# Mutating a nanobody against an SseB N-terminal domain-containing protein

The target is an SseB protein N-terminal domain-containing protein: MFKKLKQKSLQKQTERNIRQRDASQVNEPLTKLGLLVDESEFQDFEELYDFSMLLGIQRKDVKVFSFLPTKQKLPSLRQNQIYHKDFTWKGEIHNQNAREFLEMPFDVLIGYYKGSHEFLDLMVSASKAKFKVGVARADPRFYDLIIEIEPEEISAFKTELKKYLKILKKIS

The starting nanobody, numbered sequentially along its chain: EVQLVESGGGLVQPGRSLTLSCAASGFTFSLYTMGWYRQAPGKQRELVAAIGNRVRLYADSVKGRFTISRDNAKNSIYLQMNSLRPEDTALYYCAAALDGLDFQYWGQGTQVTVSS

Backbone model:
Amino acid sequence: MFKKLKQKSLQKQTERNIRQRDASQVNEPLTKLGLLVDESEFQDFEELYDFSMLLGIQRKDVKVFSFLPTKQKLPSLRQNQIYHKDFTWKGEIHNQNAREFLEMPFDVLIGYYKGSHEFLDLMVSASKAKFKVGVARADPRFYDLIIEIEPEEISAFKTELKKYLKILKKIS
Amino acid sequence: EVQLVESGGGLVQPGRSLTLSCAASGFTFSLYTMGWYRQAPGKQRELVAAIGNRVRLYADSVKGRFTISRDNAKNSIYLQMNSLRPEDTALYYCAAALDGLDFQYWGQGTQVTVSS
Repeated sequence: MFKKLKQKSLQKQTERNIRQRDASQVNEPLTKLGLLVDESEFQDFEELYDFSMLLGIQRKDVKVFSFLPTKQKLPSLRQNQIYHKDFTWKGEIHNQNAREFLEMPFDVLIGYYKGSHEFLDLMVSASKAKFKVGVARADPRFYDLIIEIEPEEISAFKTELKKYLKILKKIS
Repeated sequence: EVQLVESGGGLVQPGRSLTLSCAASGFTFSLYTMGWYRQAPGKQRELVAAIGNRVRLYADSVKGRFTISRDNAKNSIYLQMNSLRPEDTALYYCAAALDGLDFQYWGQGTQVTVSS
């Protein structure tokens, strides 16, 4: 019962964020890259930071933030981690590092998790990123570019991402 | 002979919805990236949405309101247009590209007019 009420509240906040998005800068070239990942699906963070070499940007300009699917009541989170209790019943994000990540004006944000995820969908919708990329079964309401490739197939994803970012003139 | 035939255009009130369809023939449909473009009077033709086998792309002006889809069995693509605005008024073209967004084939267009 309470899980369903929280889920509906998060969905309502996600929908508000979609309506309020400023898309005036979606055509900016890529310099700063953000990634949101689900640790239940993908844990090889070095592969994500290595997007810097693929895309011709500096490694320091790649930021990764992850959702930790833990049921522990008081987990020790990394500074780039969030878990379910950091989201309130009103859909607020009570994690300062996550709020700072979401305020960063990334040129590209990648939602690197498949399908729907009530917490990560909210984070993608709230991000100030200029251009948003989704993966397999991503909800098209949140994303400018959707590459229908599973997170486990990261080499294929990297190939398509580079191809389309070149076509869109975000990289050279 | 390649043909792209659009349908579903019309006059609608602001805030309403409309679905465009494009039926394709004359090429191996599943190998092509398909797209919707629009051109308003006095403006350049602009990409609205594109769909490949593994990729969907949306223009910022329509994201969250428009959804592109394809049905390879029917050799068709669709554009679901929700929350229509007067600035969406344009002639909408279906297009096809074998490589990336280098569209080589175009339909004749279907008119969408959003007005009170």

Every structure and outcome here comes from computed predictions of the interface, not from measurement.

## Step 1: R54F

What happens when phenylalanine replaces Arg54 in the binder's CDR2 loop?

Prediction: Modelled binding is essentially unchanged, so the starting design remains the parent. Both residues form a backbone hydrogen bond with target Glu148 and rest against target Ile149. The ring also reaches target Glu160, to no evident benefit.

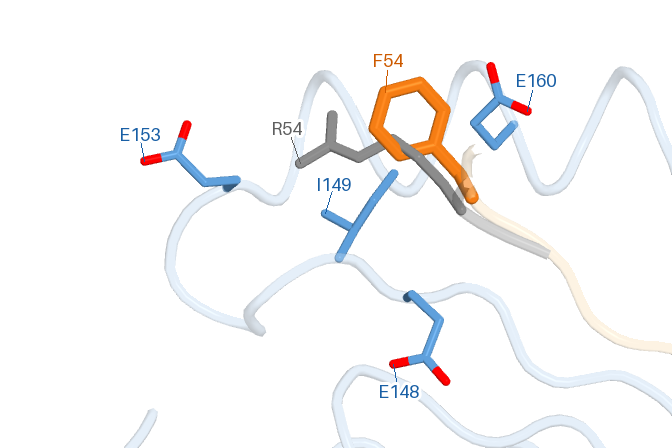
R54F near target Glu148, Ile149 and Glu160, with the old side chain gray, the new one orange and target residues blue. Throughout, dashed lines are the polar contacts of just the one model drawn; some don't hold up in repeat predictions, and the text doesn't count them.

## Step 2: R56I/L101F

How does the binder fare with isoleucine in CDR2 and phenylalanine in CDR3?

Prediction: Computed affinity holds about level, and the parent stays. Ile56 keeps the backbone hydrogen bond to target Ile146 but loses arginine's packing there and its salt bridge to target Glu148. Phe101 extends its position's reach from target Ile167 to Tyr164 and Leu168, while binder Leu57 loses that leucine. Gains and losses may cancel.

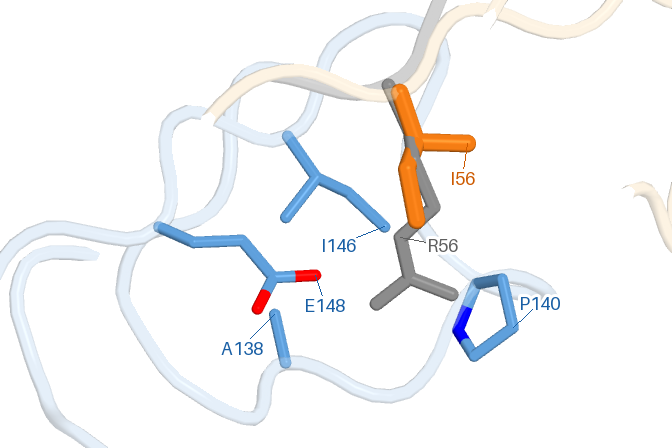
R56I beside target Ile146 and Glu148.

## Step 3: G100D/L101M

What do aspartate and methionine do side by side in CDR3?

Prediction: The pair is computed to be neutral and is not kept. Gly100 only grazes target Ile167, and Asp100 finds no lasting partner. Met101 brushes the same isoleucine that Leu101 sits against, suggesting that this contact tolerates some loosening.

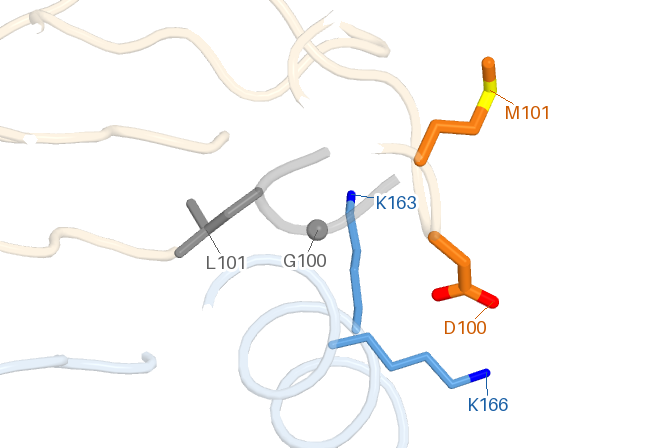
G100D/L101M near target Lys163 and Lys166, with the old binder overlaid on the new pose.

## Step 4: R56L

Does leucine suit binder position 56?

Prediction: Modelled binding is far weaker, and the parent is retained. Arg56 lies against target Ile146 and pairs with target Glu148. Leucine cannot form that salt bridge, but the variant has no reliable placement, so its contacts cannot explain the drop.

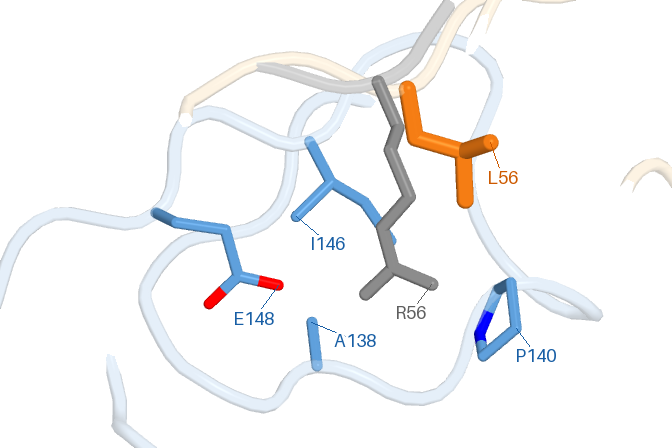
R56L with target Pro140, Ile146 and Glu148.

## Step 5: R56M

And methionine at the same position?

Prediction: The modelled interface improves, making this the new parent. Met56 gives up the salt bridge but keeps the backbone bond to target Ile146 and lies along both Ile146 and Glu148. Binder Arg54 gains a hydrogen bond to the backbone of target Glu148, and binder Val55 meets target Leu145. Methionine and arginine are both long and unbranched near the backbone, so shape may matter more here than charge.

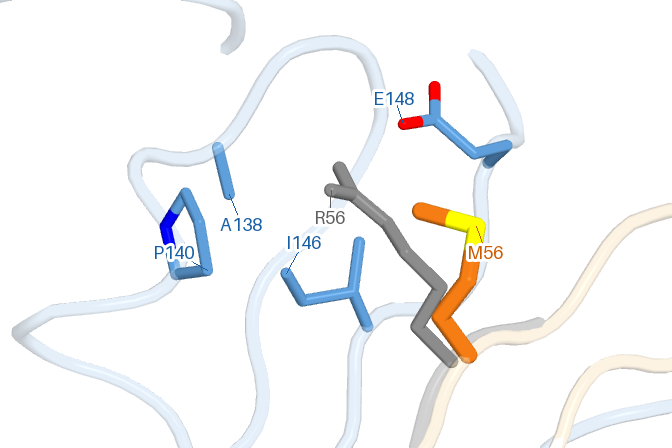
R56M alongside target Ile146 and Glu148.

## Step 6: N53T

What follows when CDR2's Asn53 becomes threonine?

Prediction: The mutation is computed to be unfavorable and is dropped. Neither residue holds a steady target contact, but neighboring Arg54 loses its newly gained hydrogen bond, even as binder Leu57 regains target Leu168. Threonine branches next to the backbone and may alter the loop's shape.

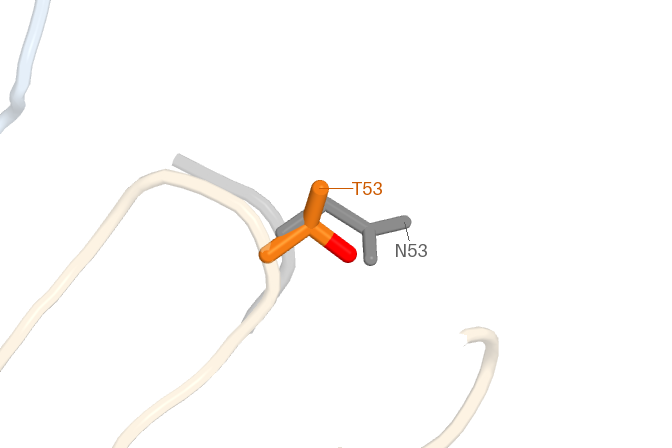
N53T, with no target residue close enough to draw.

## Step 7: M56N

How does a short, polar asparagine compare with binder Met56?

Prediction: Expected affinity is much lower, so methionine stays. The variant finds no dependable binding position. Asparagine plausibly lacks the reach and nonpolar surface with which methionine covers target Ile146 and Glu148.

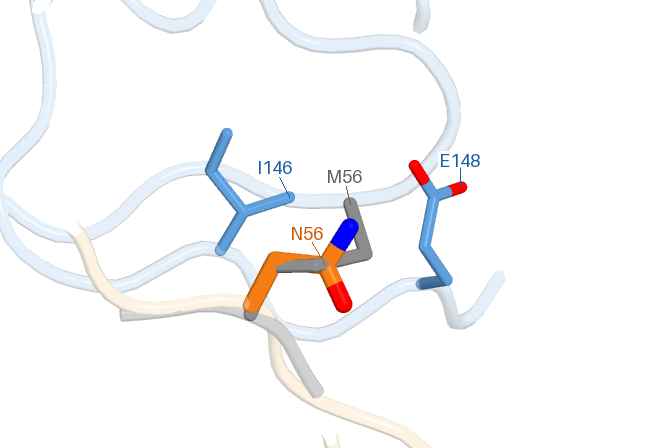
M56N overlaid on the parent's pose, near target Ile146 and Glu148.

## Step 8: M56I

Can isoleucine, which is also hydrophobic, stand in for Met56?

Prediction: The swap is expected to diminish binding and is not adopted. The backbone bond to target Ile146 survives, but packing against Ile146 and Glu148 disappears, as do the contacts that binder Arg54 and Val55 gained with methionine. Hydrophobicity alone appears insufficient.

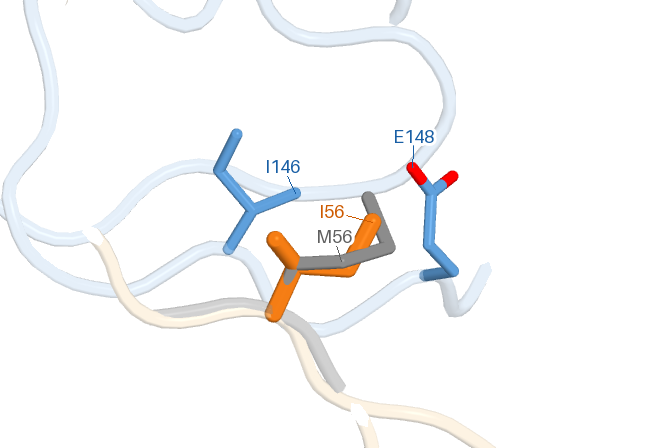
M56I next to target Ile146 and Glu148.

## Step 9: L31R/L98G

What if a CDR1 leucine becomes arginine and a CDR3 leucine becomes glycine?

Prediction: Modelled binding is stronger, and both mutations join the parent. Neither position steadily touches the target before or after, though binder Leu57 recovers target Leu168. The contacts offer little explanation. An indirect effect on loop shape is possible, and neither mutation can be credited alone.

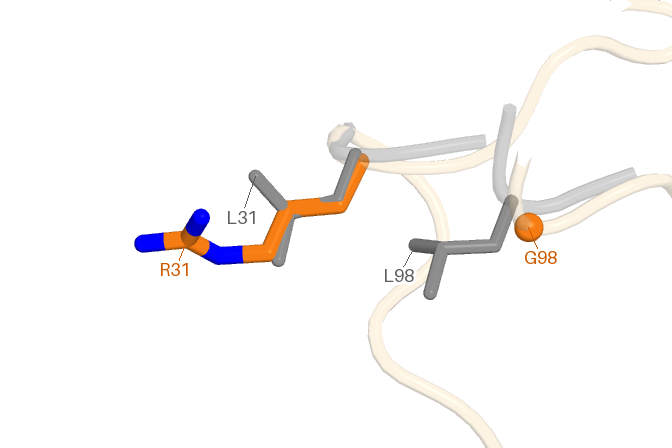
L31R/L98G, with no target residue near enough to show.

## Step 10: M56I/Y58I

How does CDR2 respond to isoleucine at both 56 and 58?

Prediction: The modelled interface deteriorates, leaving the parent in place. Both positions keep their backbone bonds, but Ile56 loses methionine's packing against target Ile146 and Glu148, and Ile58 loses tyrosine's contact with target Pro140. Binder Val55 also parts from target Leu145. Since M56I is unfavorable alone, the share due to Y58I is unclear.

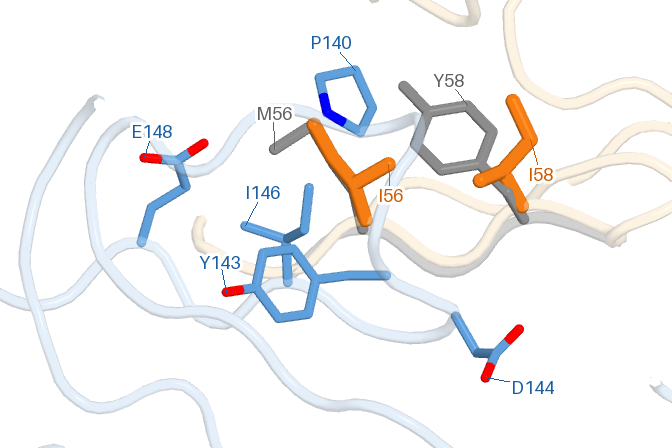
M56I/Y58I near target Pro140, Asp144, Ile146 and Glu148.

## Step 11: R54Y/V55Y

What is the effect of adjacent tyrosines in CDR2?

Prediction: They are computed to be strongly unfavorable and are discarded. In the parent, Arg54 touches target Ile149, while Val55 nestles among target Leu145, Ile147 and Tyr164. The variant cannot be placed with confidence. Tyrosine may be too bulky for valine's niche, although that mutation is not tested separately.

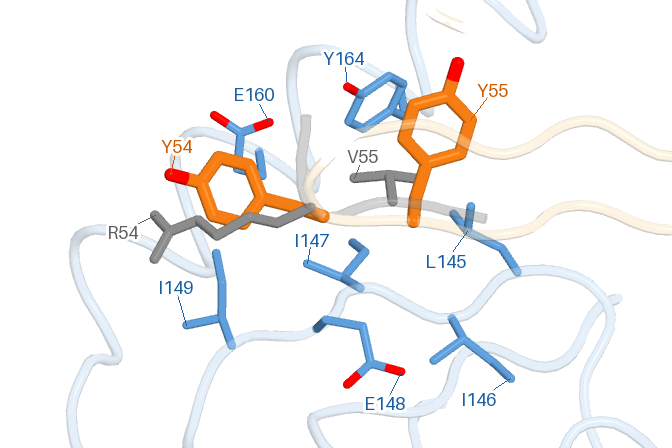
R54Y/V55Y among target Leu145, Ile147, Ile149 and Tyr164.

## Step 12: T33I

What does isoleucine do in place of CDR1's Thr33?

Prediction: Computed affinity is higher, and the mutation is carried forward. Threonine only skims target Tyr164, whereas isoleucine packs against it. Exchanging a hydroxyl for a larger nonpolar group probably gives the aromatic ring a better partner.

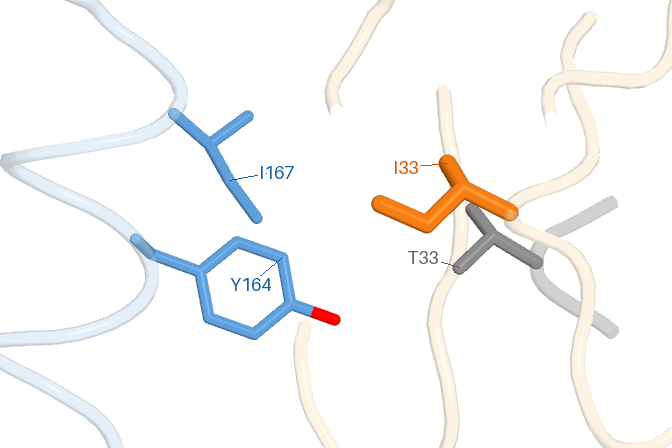
T33I beside target Tyr164 and Ile167.

## Step 13: N53I/Y58N

What happens with isoleucine at 53 and asparagine at 58 in CDR2?

Prediction: The modelled interface deteriorates sharply, so the parent stands. Position 53 trades a glancing touch on target Tyr164 for one on Glu148, and Asn58 keeps the backbone bond to target Asp144.

The binder shifts, however. Despite new contacts with target Pro140, Val26 and Arg21, its Ile33 leaves target Tyr164, its Val55 leaves target Ile147, and its Asp60 loses a salt bridge to target Arg21. Either mutation could be responsible.

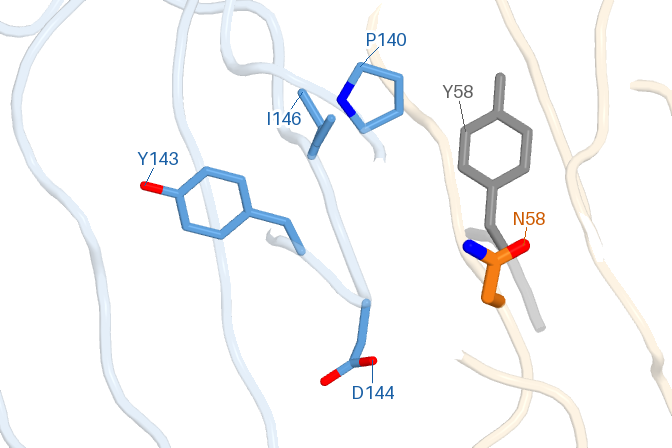
Y58N near target Pro140, Tyr143 and Asp144.

## Step 14: R54E/M56R

How does CDR2 fare with glutamate at 54 and arginine back at 56?

Prediction: Expected binding is far weaker, and neither mutation is kept. No trustworthy pose emerges to compare with the parent's contacts at target Ile146, Glu148 and Ile149. The starting design accommodates Arg56, so repulsion between binder Glu54 and nearby target Glu148 or Glu153 is a plausible, unproven contributor.

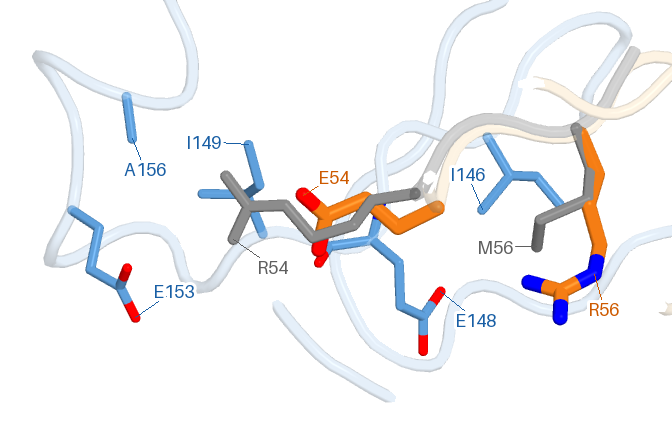
R54E/M56R overlaid on the parent's pose, near target Ile146, Glu148, Ile149 and Glu153.

## Step 15: N53T/Y58I

What comes of pairing threonine at 53 with isoleucine at 58?

Prediction: The combination is expected to diminish binding greatly and is set aside. Thr53 loses asparagine's faint touch on target Tyr164, while Ile58 retains the backbone bond to target Asp144. Binder Val55 loses target Leu145 and Ile147, and binder Leu57 loses target Phe131. New packing of binder Met56 against target Pro140 and a salt bridge from binder Asp99 to target Lys163 apparently cannot compensate.

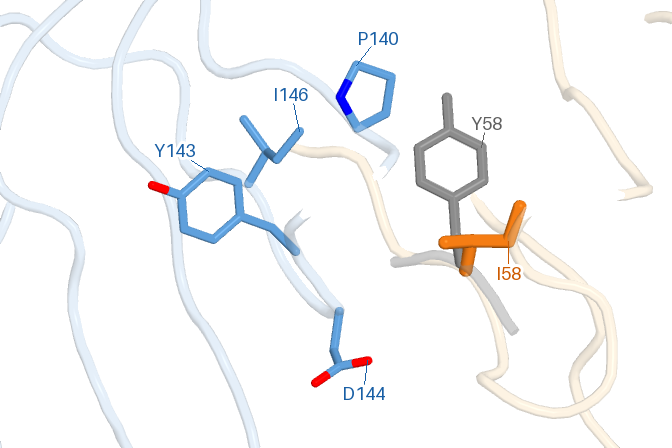
Y58I with target Pro140, Tyr143 and Asp144.

## The final design: L31R/T33I/R56M/L98G

The best design comes from step 12, and its predicted binding is far stronger than at the start, with a confidently modelled interface.

Its sequence: EVQLVESGGGLVQPGRSLTLSCAASGFTFSRYIMGWYRQAPGKQRELVAAIGNRVMLYADSVKGRFTISRDNAKNSIYLQMNSLRPEDTALYYCAAAGDGLDFQYWGQGTQVTVSS

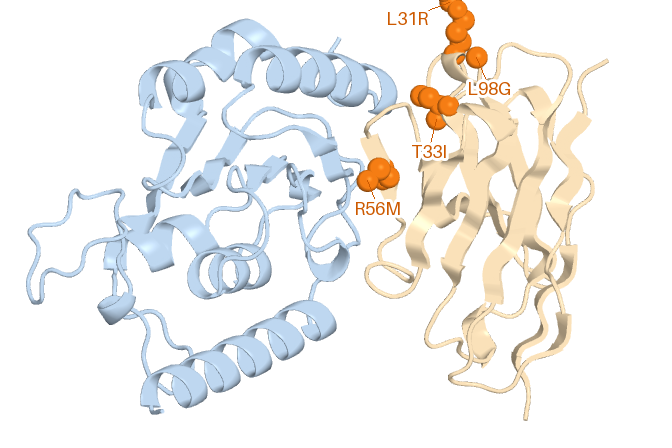
The final complex, with the target pale blue, the binder pale orange and the side chains changed from the start as orange spheres.

## What this target wants from a binder

The predictions favor a CDR2 that runs along the target's strand, with binder positions 54, 56 and 58 making backbone hydrogen bonds to target Glu148, Ile146 and Asp144. Side chains then supply the fit. Long, flexible methionine does best among those tried at 56. Compact Val55 meets target Leu145, Ile147 and Tyr164, and Leu57 covers target Phe131, Leu145 and Leu168. Position 54 accepts arginine or phenylalanine.

Around this core, nonpolar binder Ile33 and Leu101 rest on target Tyr164 and Ile167, while framework Asp60 and Lys63 form salt bridges with target Arg21 and Asp144. Binder Arg31 and Gly98 are favored as a pair, without steady target contact.

The predictions argue against leucine, isoleucine or asparagine at binder position 56, and threonine at 53. They also disfavor R54Y/V55Y, R54E/M56R and every tested pair that replaces Tyr58, although those pairs leave the individual contributions unresolved.